# Mutating an antibody Fv against an Ada metal-binding domain protein

The target is an Ada DNA repair metal-binding domain-containing protein from Pseudomonadota, possibly a single domain of it.

Target sequence: MPIEDPSCEDPARLWRAVQTRDRTQDGAFVYGVRTTGIYCRPSCPSRLALRQHVTFHSDWIAAEADGLRACLRCRPREGTQAKS

The site consists mostly of loops and is rich in arginine, whose side chain can pair with carboxylates or lie against aromatic rings.

Starting Fv: VH: EVQLVESGAEVKKPGASVKVSCKASGYTSTDYYMHWVRQAPGQRLEWMGWINPEKGGTKYSQKFQDRVTITRDTSASTAYMELSSLRSEDTAIYYCAREYGDDEDEGYPSPYAYIEYWGQGTLVTVSS VL: QSALTQPASVSGSPGQSITISCTGTSSDIGFSDYVSWFQQHPGKAPKLMLYDVSKRASGVSSRFSGSKSGNTASLTISGLQAEDEADYYCSSHDKNYRFVFGGGTKLTVL

Predicted complex (target, then binder):
Amino acid sequence: MPIEDPSCEDPARLWRAVQTRDRTQDGAFVYGVRTTGIYCRPSCPSRLALRQHVTFHSDWIAAEADGLRACLRCRPREGTQAKS
Amino acid sequence: EVQLVESGAEVKKPGASVKVSCKASGYTSTDYYMHWVRQAPGQRLEWMGWINPEKGGTKYSQKFQDRVTITRDTSASTAYMELSSLRSEDTAIYYCAREYGDDEDEGYPSPYAYIEYWGQGTLVTVSS
Amino acid sequence: QSALTQPASVSGSPGQSITISCTGTSSDIGFSDYVSWFQQHPGKAPKLMLYDVSKRASGVSSRFSGSKSGNTASLTISGLQAEDEADYYCSSHDKNYRFVFGGGTKLTVL
Repeated sequence: MPIEDPSCEDPARLWRAVQTRDRTQDGAFVYGVRTTGIYCRPSCPSRLALRQHVTFHSDWIAAEADGLRACLRCRPREGTQAKS
Repeated sequence: EVQLVESGAEVKKPGASVKVSCKASGYTSTDYYMHWVRQAPGQRLEWMGWINPEKGGTKYSQKFQDRVTITRDTSASTAYMELSSLRSEDTAIYYCAREYGDDEDEGYPSPYAYIEYWGQGTLVTVSS
Repeated sequence: QSALTQPASVSGSPGQSITISCTGTSSDIGFSDYVSWFQQHPGKAPKLMLYDVSKRASGVSSRFSGSKSGNTASLTISGLQAEDEADYYCSSHDKNYRFVFGGGTKLTVL
């Protein structure tokens, strides 16, 4: 069984967490935005990207392995702690 | 107001290194990626790399990755670009440039990242 | 050779429209909708005109518009004015999220 699965198990559930900026999902996954090359925590306060540009990753290490870089607004490398 | 002030012009010999500084003011430097872009006389813009000013991680263009080092001093709000093993074709203006995310709604800032604010440029001349 | 191909020069008369192309590959422009356009007057740093293919930066005239089809992005300047005479650069990122610029286009207003 892969330890780091780059495609999360239920994209619709993950997308709902992003749409609602669900802080309880911070640390459970990160999402990347193809058009910017940036990955974010689920609760990122940024304007929502188009779903078609979004990828899901099990953690920030997987996102960075795919060439994405951290959002400096939500700082997803800091786990569940939001920077307010 | 956002300002990026670069160090003064430099004259170097082939084989030397140069380190250009870029002091940021008017914003919190750890909140925005910093890029370095160069332009040889009459030539196109060439992207050299970026730095995450909070964590120090970098990404470099393949062309420069063996010779460029981008660093920062967070307490001085200053980024640095060092280019080693200089050649005459490295004669160029070197710009630092900050990313910006357009924000039409204060509660929902844009996730977009694009180069917006540029330093004045630093001319580096490499000649024997 | 740049990663993104632009015509070396274009020209137009005041009041006309012109279009500058920026052609990449499926690994940059065809991969990503992240396309920016910069205007550069002699002796000055570049100025951001458009981002995200077609969005205008703050204070940029609606005479500037952008589009993308397949591997080619386009900047259109309508109602040409003398101050539009400058060099224009496109940029994007590739599949490894490295940024790339086009070779630049000199616009002459005759």

Numbering is sequential within each chain and follows no antibody scheme. All structures and binding changes here are computed predictions, with nothing measured in the lab.

## Heavy-chain p.Pro109Val; light-chain p.Tyr97Asp

Heavy-chain Pro109 rests against target Arg73, and light-chain Tyr97 covers target Gly37, Gly67 and Leu68. The candidate shows a large predicted loss. It has no reliable placement on the target, perhaps because aspartate cannot replace the ring's packing, although either mutation could be responsible.

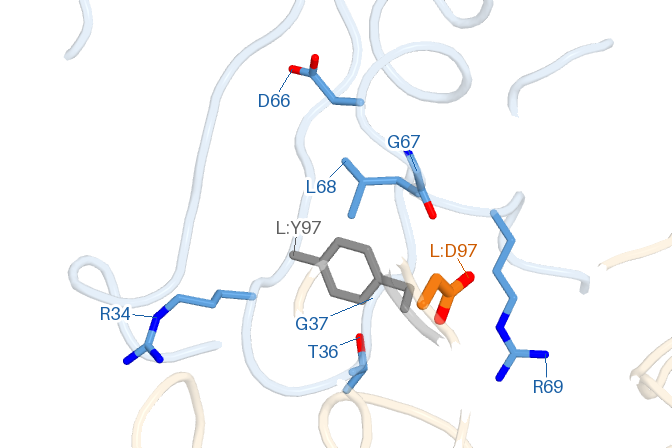
Light-chain p.Tyr97Asp overlaid on the earlier pose, with the old side chain gray, the new orange, and target residues including Gly37 and Leu68 blue. These views use one predicted model apiece and draw its polar contacts as dashes; only those that persist from model to model count as bonds in the text.

## Heavy-chain p.Pro109Tyr

The same CDR-H3 proline beside target Arg73 now changes alone. Computed binding goes up, making this the best design so far. Tyr109 also contacts the arginine, and its ring plausibly offers a broader surface and a cation–π interaction.

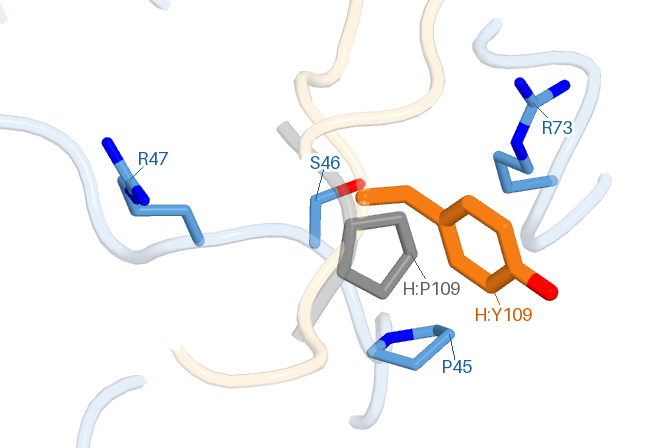
Heavy-chain p.Pro109Tyr with target Pro45, Ser46, Arg47 and Arg73.

## Heavy-chain p.Tyr33Phe, p.Pro111Lys, p.Ala113Gly; light-chain p.Tyr97Asp

Heavy-chain Tyr33 lies against target Arg69 and Leu72 and hydrogen-bonds to the Ala70 backbone. Heavy-chain Pro111 meets target Ser46, heavy-chain Ala113 grazes target Arg69, and light-chain Tyr97 covers the patch around target Gly37. This candidate is far inferior by the score. No dependable pose emerges to separate the four effects.

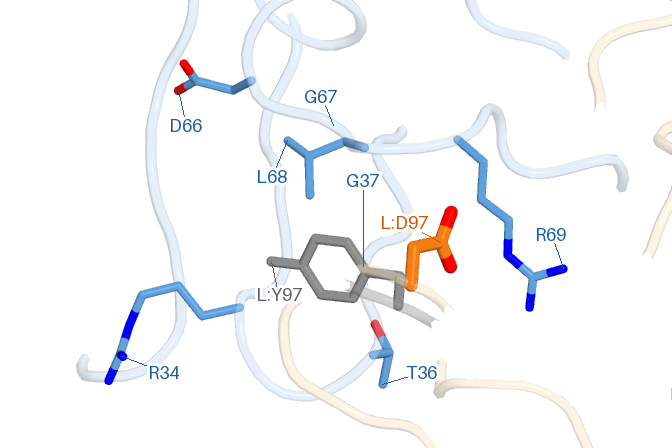
Light-chain p.Tyr97Asp overlaid on the earlier pose near target Thr36, Gly37 and Leu68.

## Heavy-chain p.Tyr33Arg, p.Asn52Thr, p.Glu99Gln; light-chain p.Phe31Asp

Target Arg69 touches heavy-chain Tyr33 and forms a salt bridge with heavy-chain Glu99. Heavy-chain Asn52 skims target Ala70 and Leu72, while light-chain Phe31 meets target Arg34 and Thr35. Computed binding drops sharply, leaving the pose uncertain. Removing a negative charge and adding a positive one near an arginine is a plausible cause.

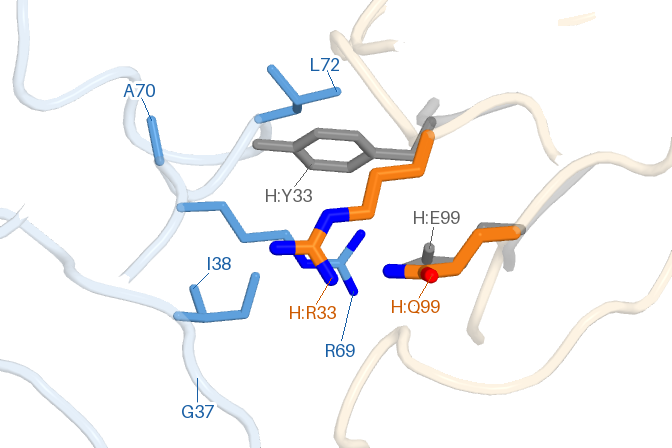
Heavy-chain p.Tyr33Arg and p.Glu99Gln overlaid on the earlier pose near target Arg69 and Leu72.

## Heavy-chain p.Tyr33Phe, p.Tyr109Pro, p.Ala113Gly; light-chain p.His93Ala

Heavy-chain Tyr33 and light-chain His93 hydrogen-bond to the target backbone at Ala70 and Thr35, respectively. Heavy-chain Tyr109 contacts target Arg73, and heavy-chain Ala113 brushes target Arg69. A large predicted loss follows, without a trustworthy pose. Giving up two hydrogen-bonding groups and the newly added ring may be too costly.

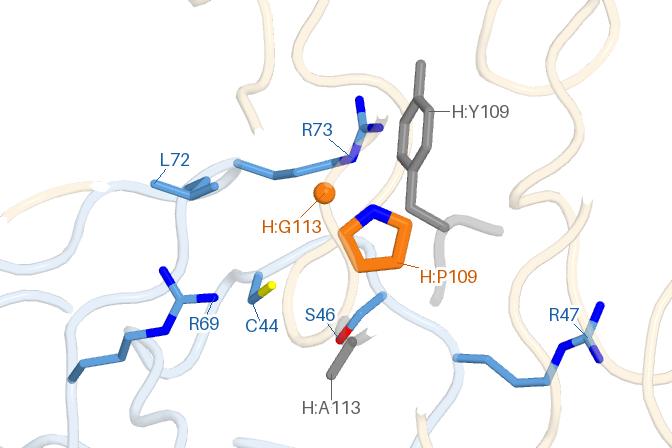
Heavy-chain p.Tyr109Pro and p.Ala113Gly with target Arg47, Arg69 and Arg73.

## Heavy-chain p.Asn52Ile; light-chain p.Ser32Tyr, p.His93Leu, p.Tyr97Trp

Light-chain Ser32 and His93 both hydrogen-bond to the backbone of target Thr35, beside the patch under light-chain Tyr97. Heavy-chain Asn52 just reaches target Ala70 and Leu72. The candidate is much inferior by the score and cannot be placed reliably. Larger rings may crowd this surface.

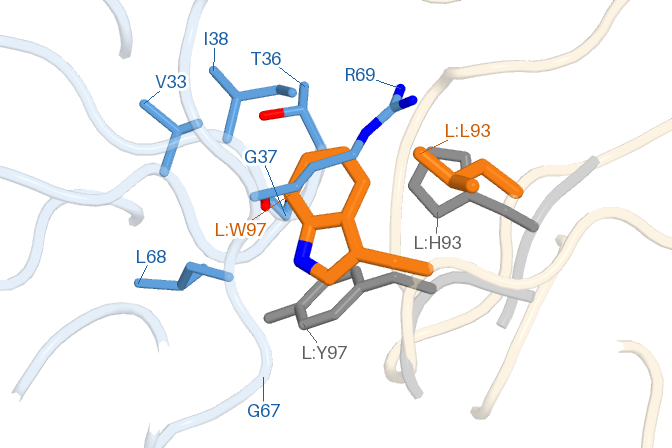
Light-chain p.Tyr97Trp and p.His93Leu overlaid on the earlier pose near target Thr36 and Gly37.

## Heavy-chain p.Tyr33Ile, p.Trp50Tyr, p.Gly101Asp; light-chain p.Tyr97Trp

Heavy-chain Tyr33 and Trp50 both lean on target Arg69, heavy-chain Gly101 now lacks a steady partner, and light-chain Tyr97 covers target Gly37 and its neighbours. Computed binding falls steeply. With three contacting rings altered and no credible pose, the cause remains open.

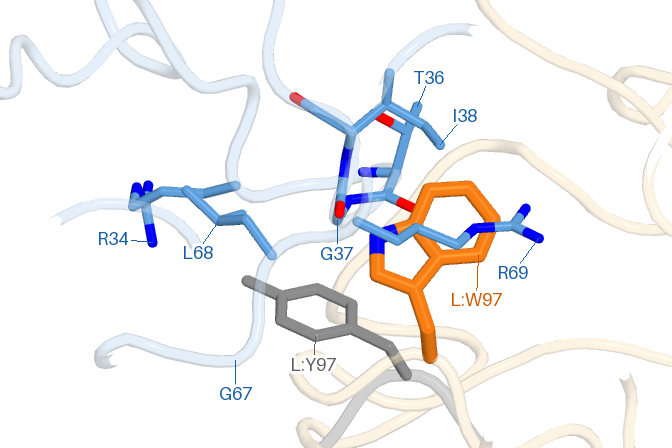
Light-chain p.Tyr97Trp overlaid on the earlier pose near target Gly37, Gly67 and Leu68.

## Heavy-chain p.Tyr33Phe; light-chain p.His93Met

The outgoing residues hydrogen-bond to the target backbone at Ala70 and Thr35, respectively. The result is a predicted loss. Both replacements preserve their own packing but lose those bonds, suggesting that the polar groups matter. Light-chain Tyr34 and Tyr97 also lose touch with target Thr36.

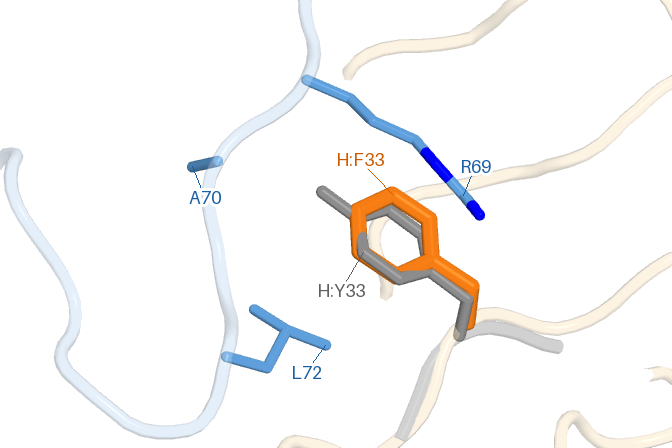
Heavy-chain p.Tyr33Phe with target Arg69, Ala70 and Leu72.

## Heavy-chain p.Trp50Glu

Trp50, in CDR-H2, lies against target Arg69. With glutamate there, computed binding goes down. A salt bridge to that arginine forms, but light-chain His93 loses its hydrogen bond to target Thr35. The extra charge pair apparently does not make up for the ring.

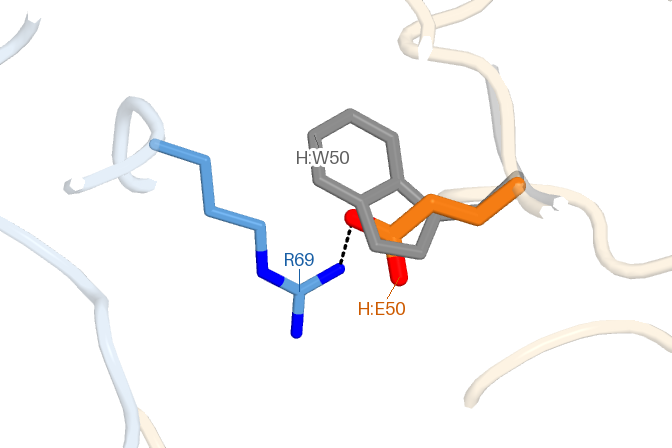
Heavy-chain p.Trp50Glu with target Arg69.

## Heavy-chain p.Asp31Tyr, p.Trp50Asp, p.Tyr108Val; light-chain p.Phe31Ser

On the heavy chain, Asp31 pairs with target Arg75, Trp50 meets target Arg69, and Tyr108 contacts target Arg21, Ser46 and Arg47. Light-chain Phe31 covers target Arg34 and Thr35. The predicted loss is large and the pose unresolved, probably reflecting the combined removal of three rings and a salt bridge.

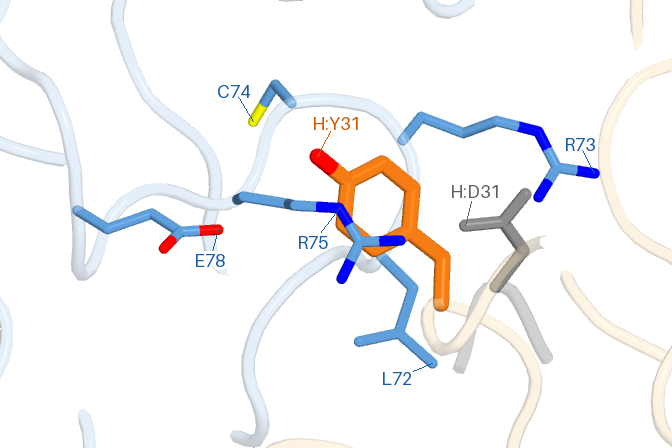
Heavy-chain p.Asp31Tyr overlaid on the earlier pose near target Arg73 and Arg75.

## Heavy-chain p.Tyr32Asn, p.Gly101Arg

Heavy-chain Tyr32 only grazes target Leu72 and Arg73, and heavy-chain Gly101 has no consistent contact. By the score, this candidate is far inferior, and it lacks a reliable pose. Such sparse contacts do not explain the result; charge repulsion or altered loop shape might.

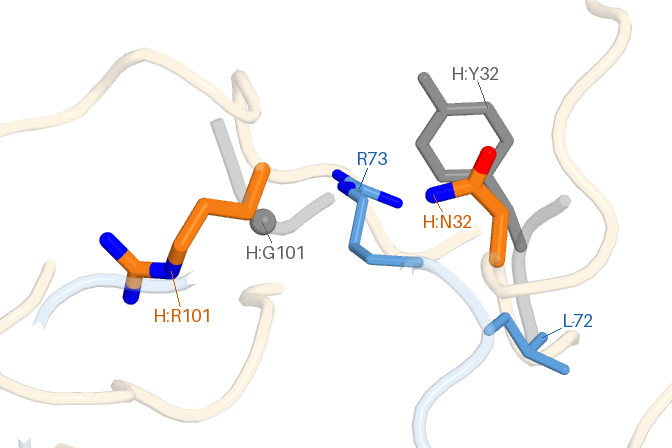
Heavy-chain p.Tyr32Asn and p.Gly101Arg overlaid on the earlier pose near target Leu72 and Arg73.

## Heavy-chain p.Glu54Trp, p.Tyr112Ile

Heavy-chain Glu54 forms a salt bridge with target Arg75 but sits near the like charge of target Glu78. Heavy-chain Tyr112 contacts target Thr36 and Ile38. Computed binding declines. The tryptophan spreads over target Leu72, Arg75 and Glu78, while the isoleucine scarcely reaches target Thr36. The added packing seemingly cannot offset the lost bridge and tyrosine contacts.

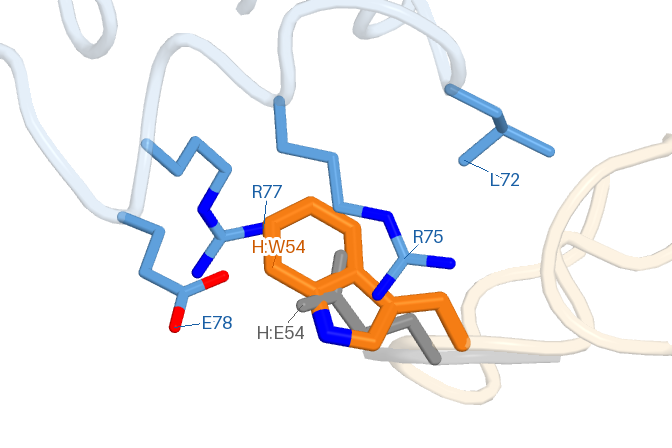
Heavy-chain p.Glu54Trp with target Leu72, Arg75 and Glu78.

## Heavy-chain p.Asp102Trp, p.Ser110Tyr; light-chain p.His93Leu, p.Tyr97His

Heavy-chain Asp102 brushes target Arg73, and heavy-chain Ser110 has no stable partner. Light-chain His93 bonds to target Thr35, and light-chain Tyr97 covers the patch around target Gly37. This is a predicted gain, and all four mutations enter the best design so far.

Heavy-chain Trp102 now lies against target Pro45 and Arg73, and heavy-chain Tyr110 against target Val33, Thr36 and Arg47. Light-chain Leu93 and His97 both touch target Thr36, and the histidine hydrogen-bonds to the backbone of target Arg34. Rings meeting arginines may help, but no mutation is isolated. The same leucine appeared in an inferior candidate, so a group's outcome says little about each member.

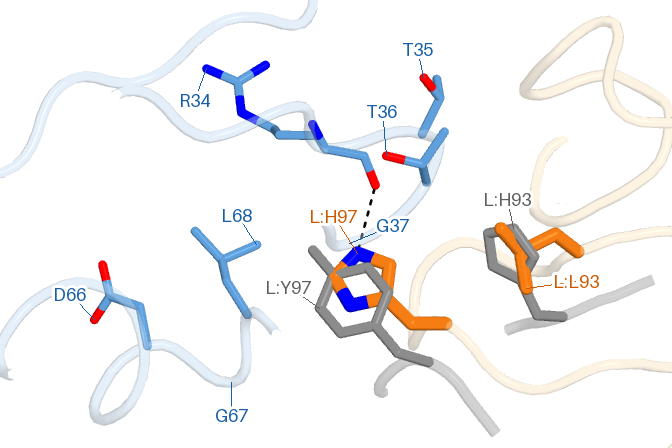
Light-chain p.Tyr97His and p.His93Leu with target Arg34, Thr36 and Gly37.

## Heavy-chain p.Glu99Leu

Glu99, in CDR-H3, forms a salt bridge with target Arg69. This single mutation brings a large predicted loss, and no convincing pose remains. Leucine cannot balance the arginine's charge, nor could the earlier glutamine, so the carboxylate appears important.

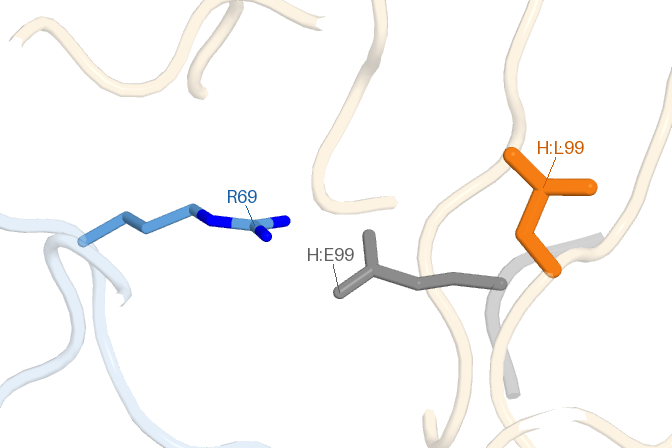
Heavy-chain p.Glu99Leu overlaid on the earlier pose near target Arg69.

## Heavy-chain p.Lys55Ser; light-chain p.Phe99Trp

Heavy-chain Lys55 lies along target Arg77 and pairs with target Glu78; light-chain Phe99 makes no steady contact. The candidate is superior by the score, and both mutations are kept. The serine just reaches target Arg77, and the tryptophan grazes target Arg69. These faint contacts hardly explain the gain, though shedding positive charge may suit this site.

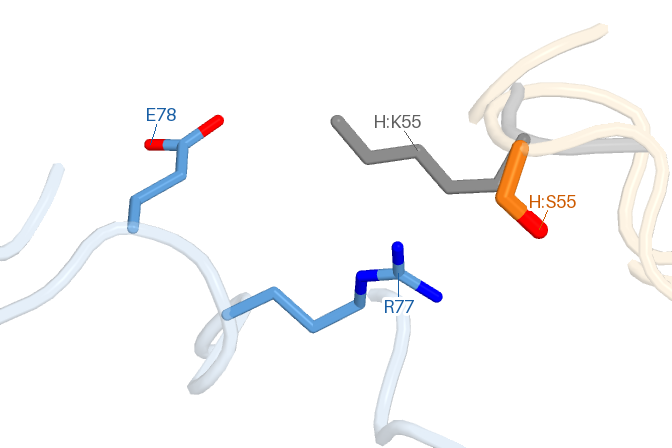
Heavy-chain p.Lys55Ser with target Arg77 and Glu78.

## The resulting design

The best design overall carries heavy-chain p.Lys55Ser, p.Asp102Trp, p.Pro109Tyr and p.Ser110Tyr, with light-chain p.His93Leu, p.Tyr97His and p.Phe99Trp. It shows a large predicted gain over the start, with moderate confidence in the modelled interface.

Final Fv: VH: EVQLVESGAEVKKPGASVKVSCKASGYTSTDYYMHWVRQAPGQRLEWMGWINPESGGTKYSQKFQDRVTITRDTSASTAYMELSSLRSEDTAIYYCAREYGWDEDEGYYYPYAYIEYWGQGTLVTVSS VL: QSALTQPASVSGSPGQSITISCTGTSSDIGFSDYVSWFQQHPGKAPKLMLYDVSKRASGVSSRFSGSKSGNTASLTISGLQAEDEADYYCSSLDKNHRWVFGGGTKLTVL

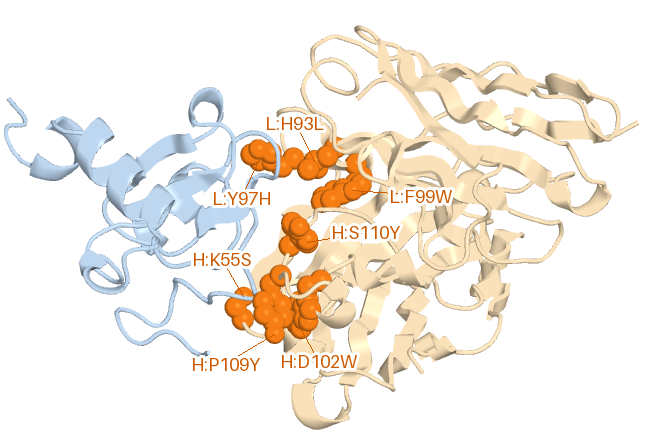
The whole final complex, with the target pale blue, the binder pale orange and mutated side chains as orange spheres.

## What this target wants

The predictions favor surrounding the target's arginines with acids and rings. At target Arg69, single mutations support keeping heavy-chain Glu99 and Trp50, and combined mutations suggest keeping heavy-chain Tyr33 with its hydroxyl. Aromatics at heavy-chain 102 and 109 cover target Arg73, and heavy-chain Tyr110 covers target Arg47. Heavy-chain Asp31 and Glu54 pair with target Arg75.

Along target Arg34 to Gly37, the favored design packs with light-chain Phe31, Tyr34 and Leu93 and makes a backbone hydrogen bond through light-chain His97.

The predictions argue against neutralizing heavy-chain Glu99 or trading heavy-chain Trp50 for an acid. More tentatively, since these changes came only in groups, they disfavor new positive charges at the interface and aspartate or tryptophan at light-chain 97.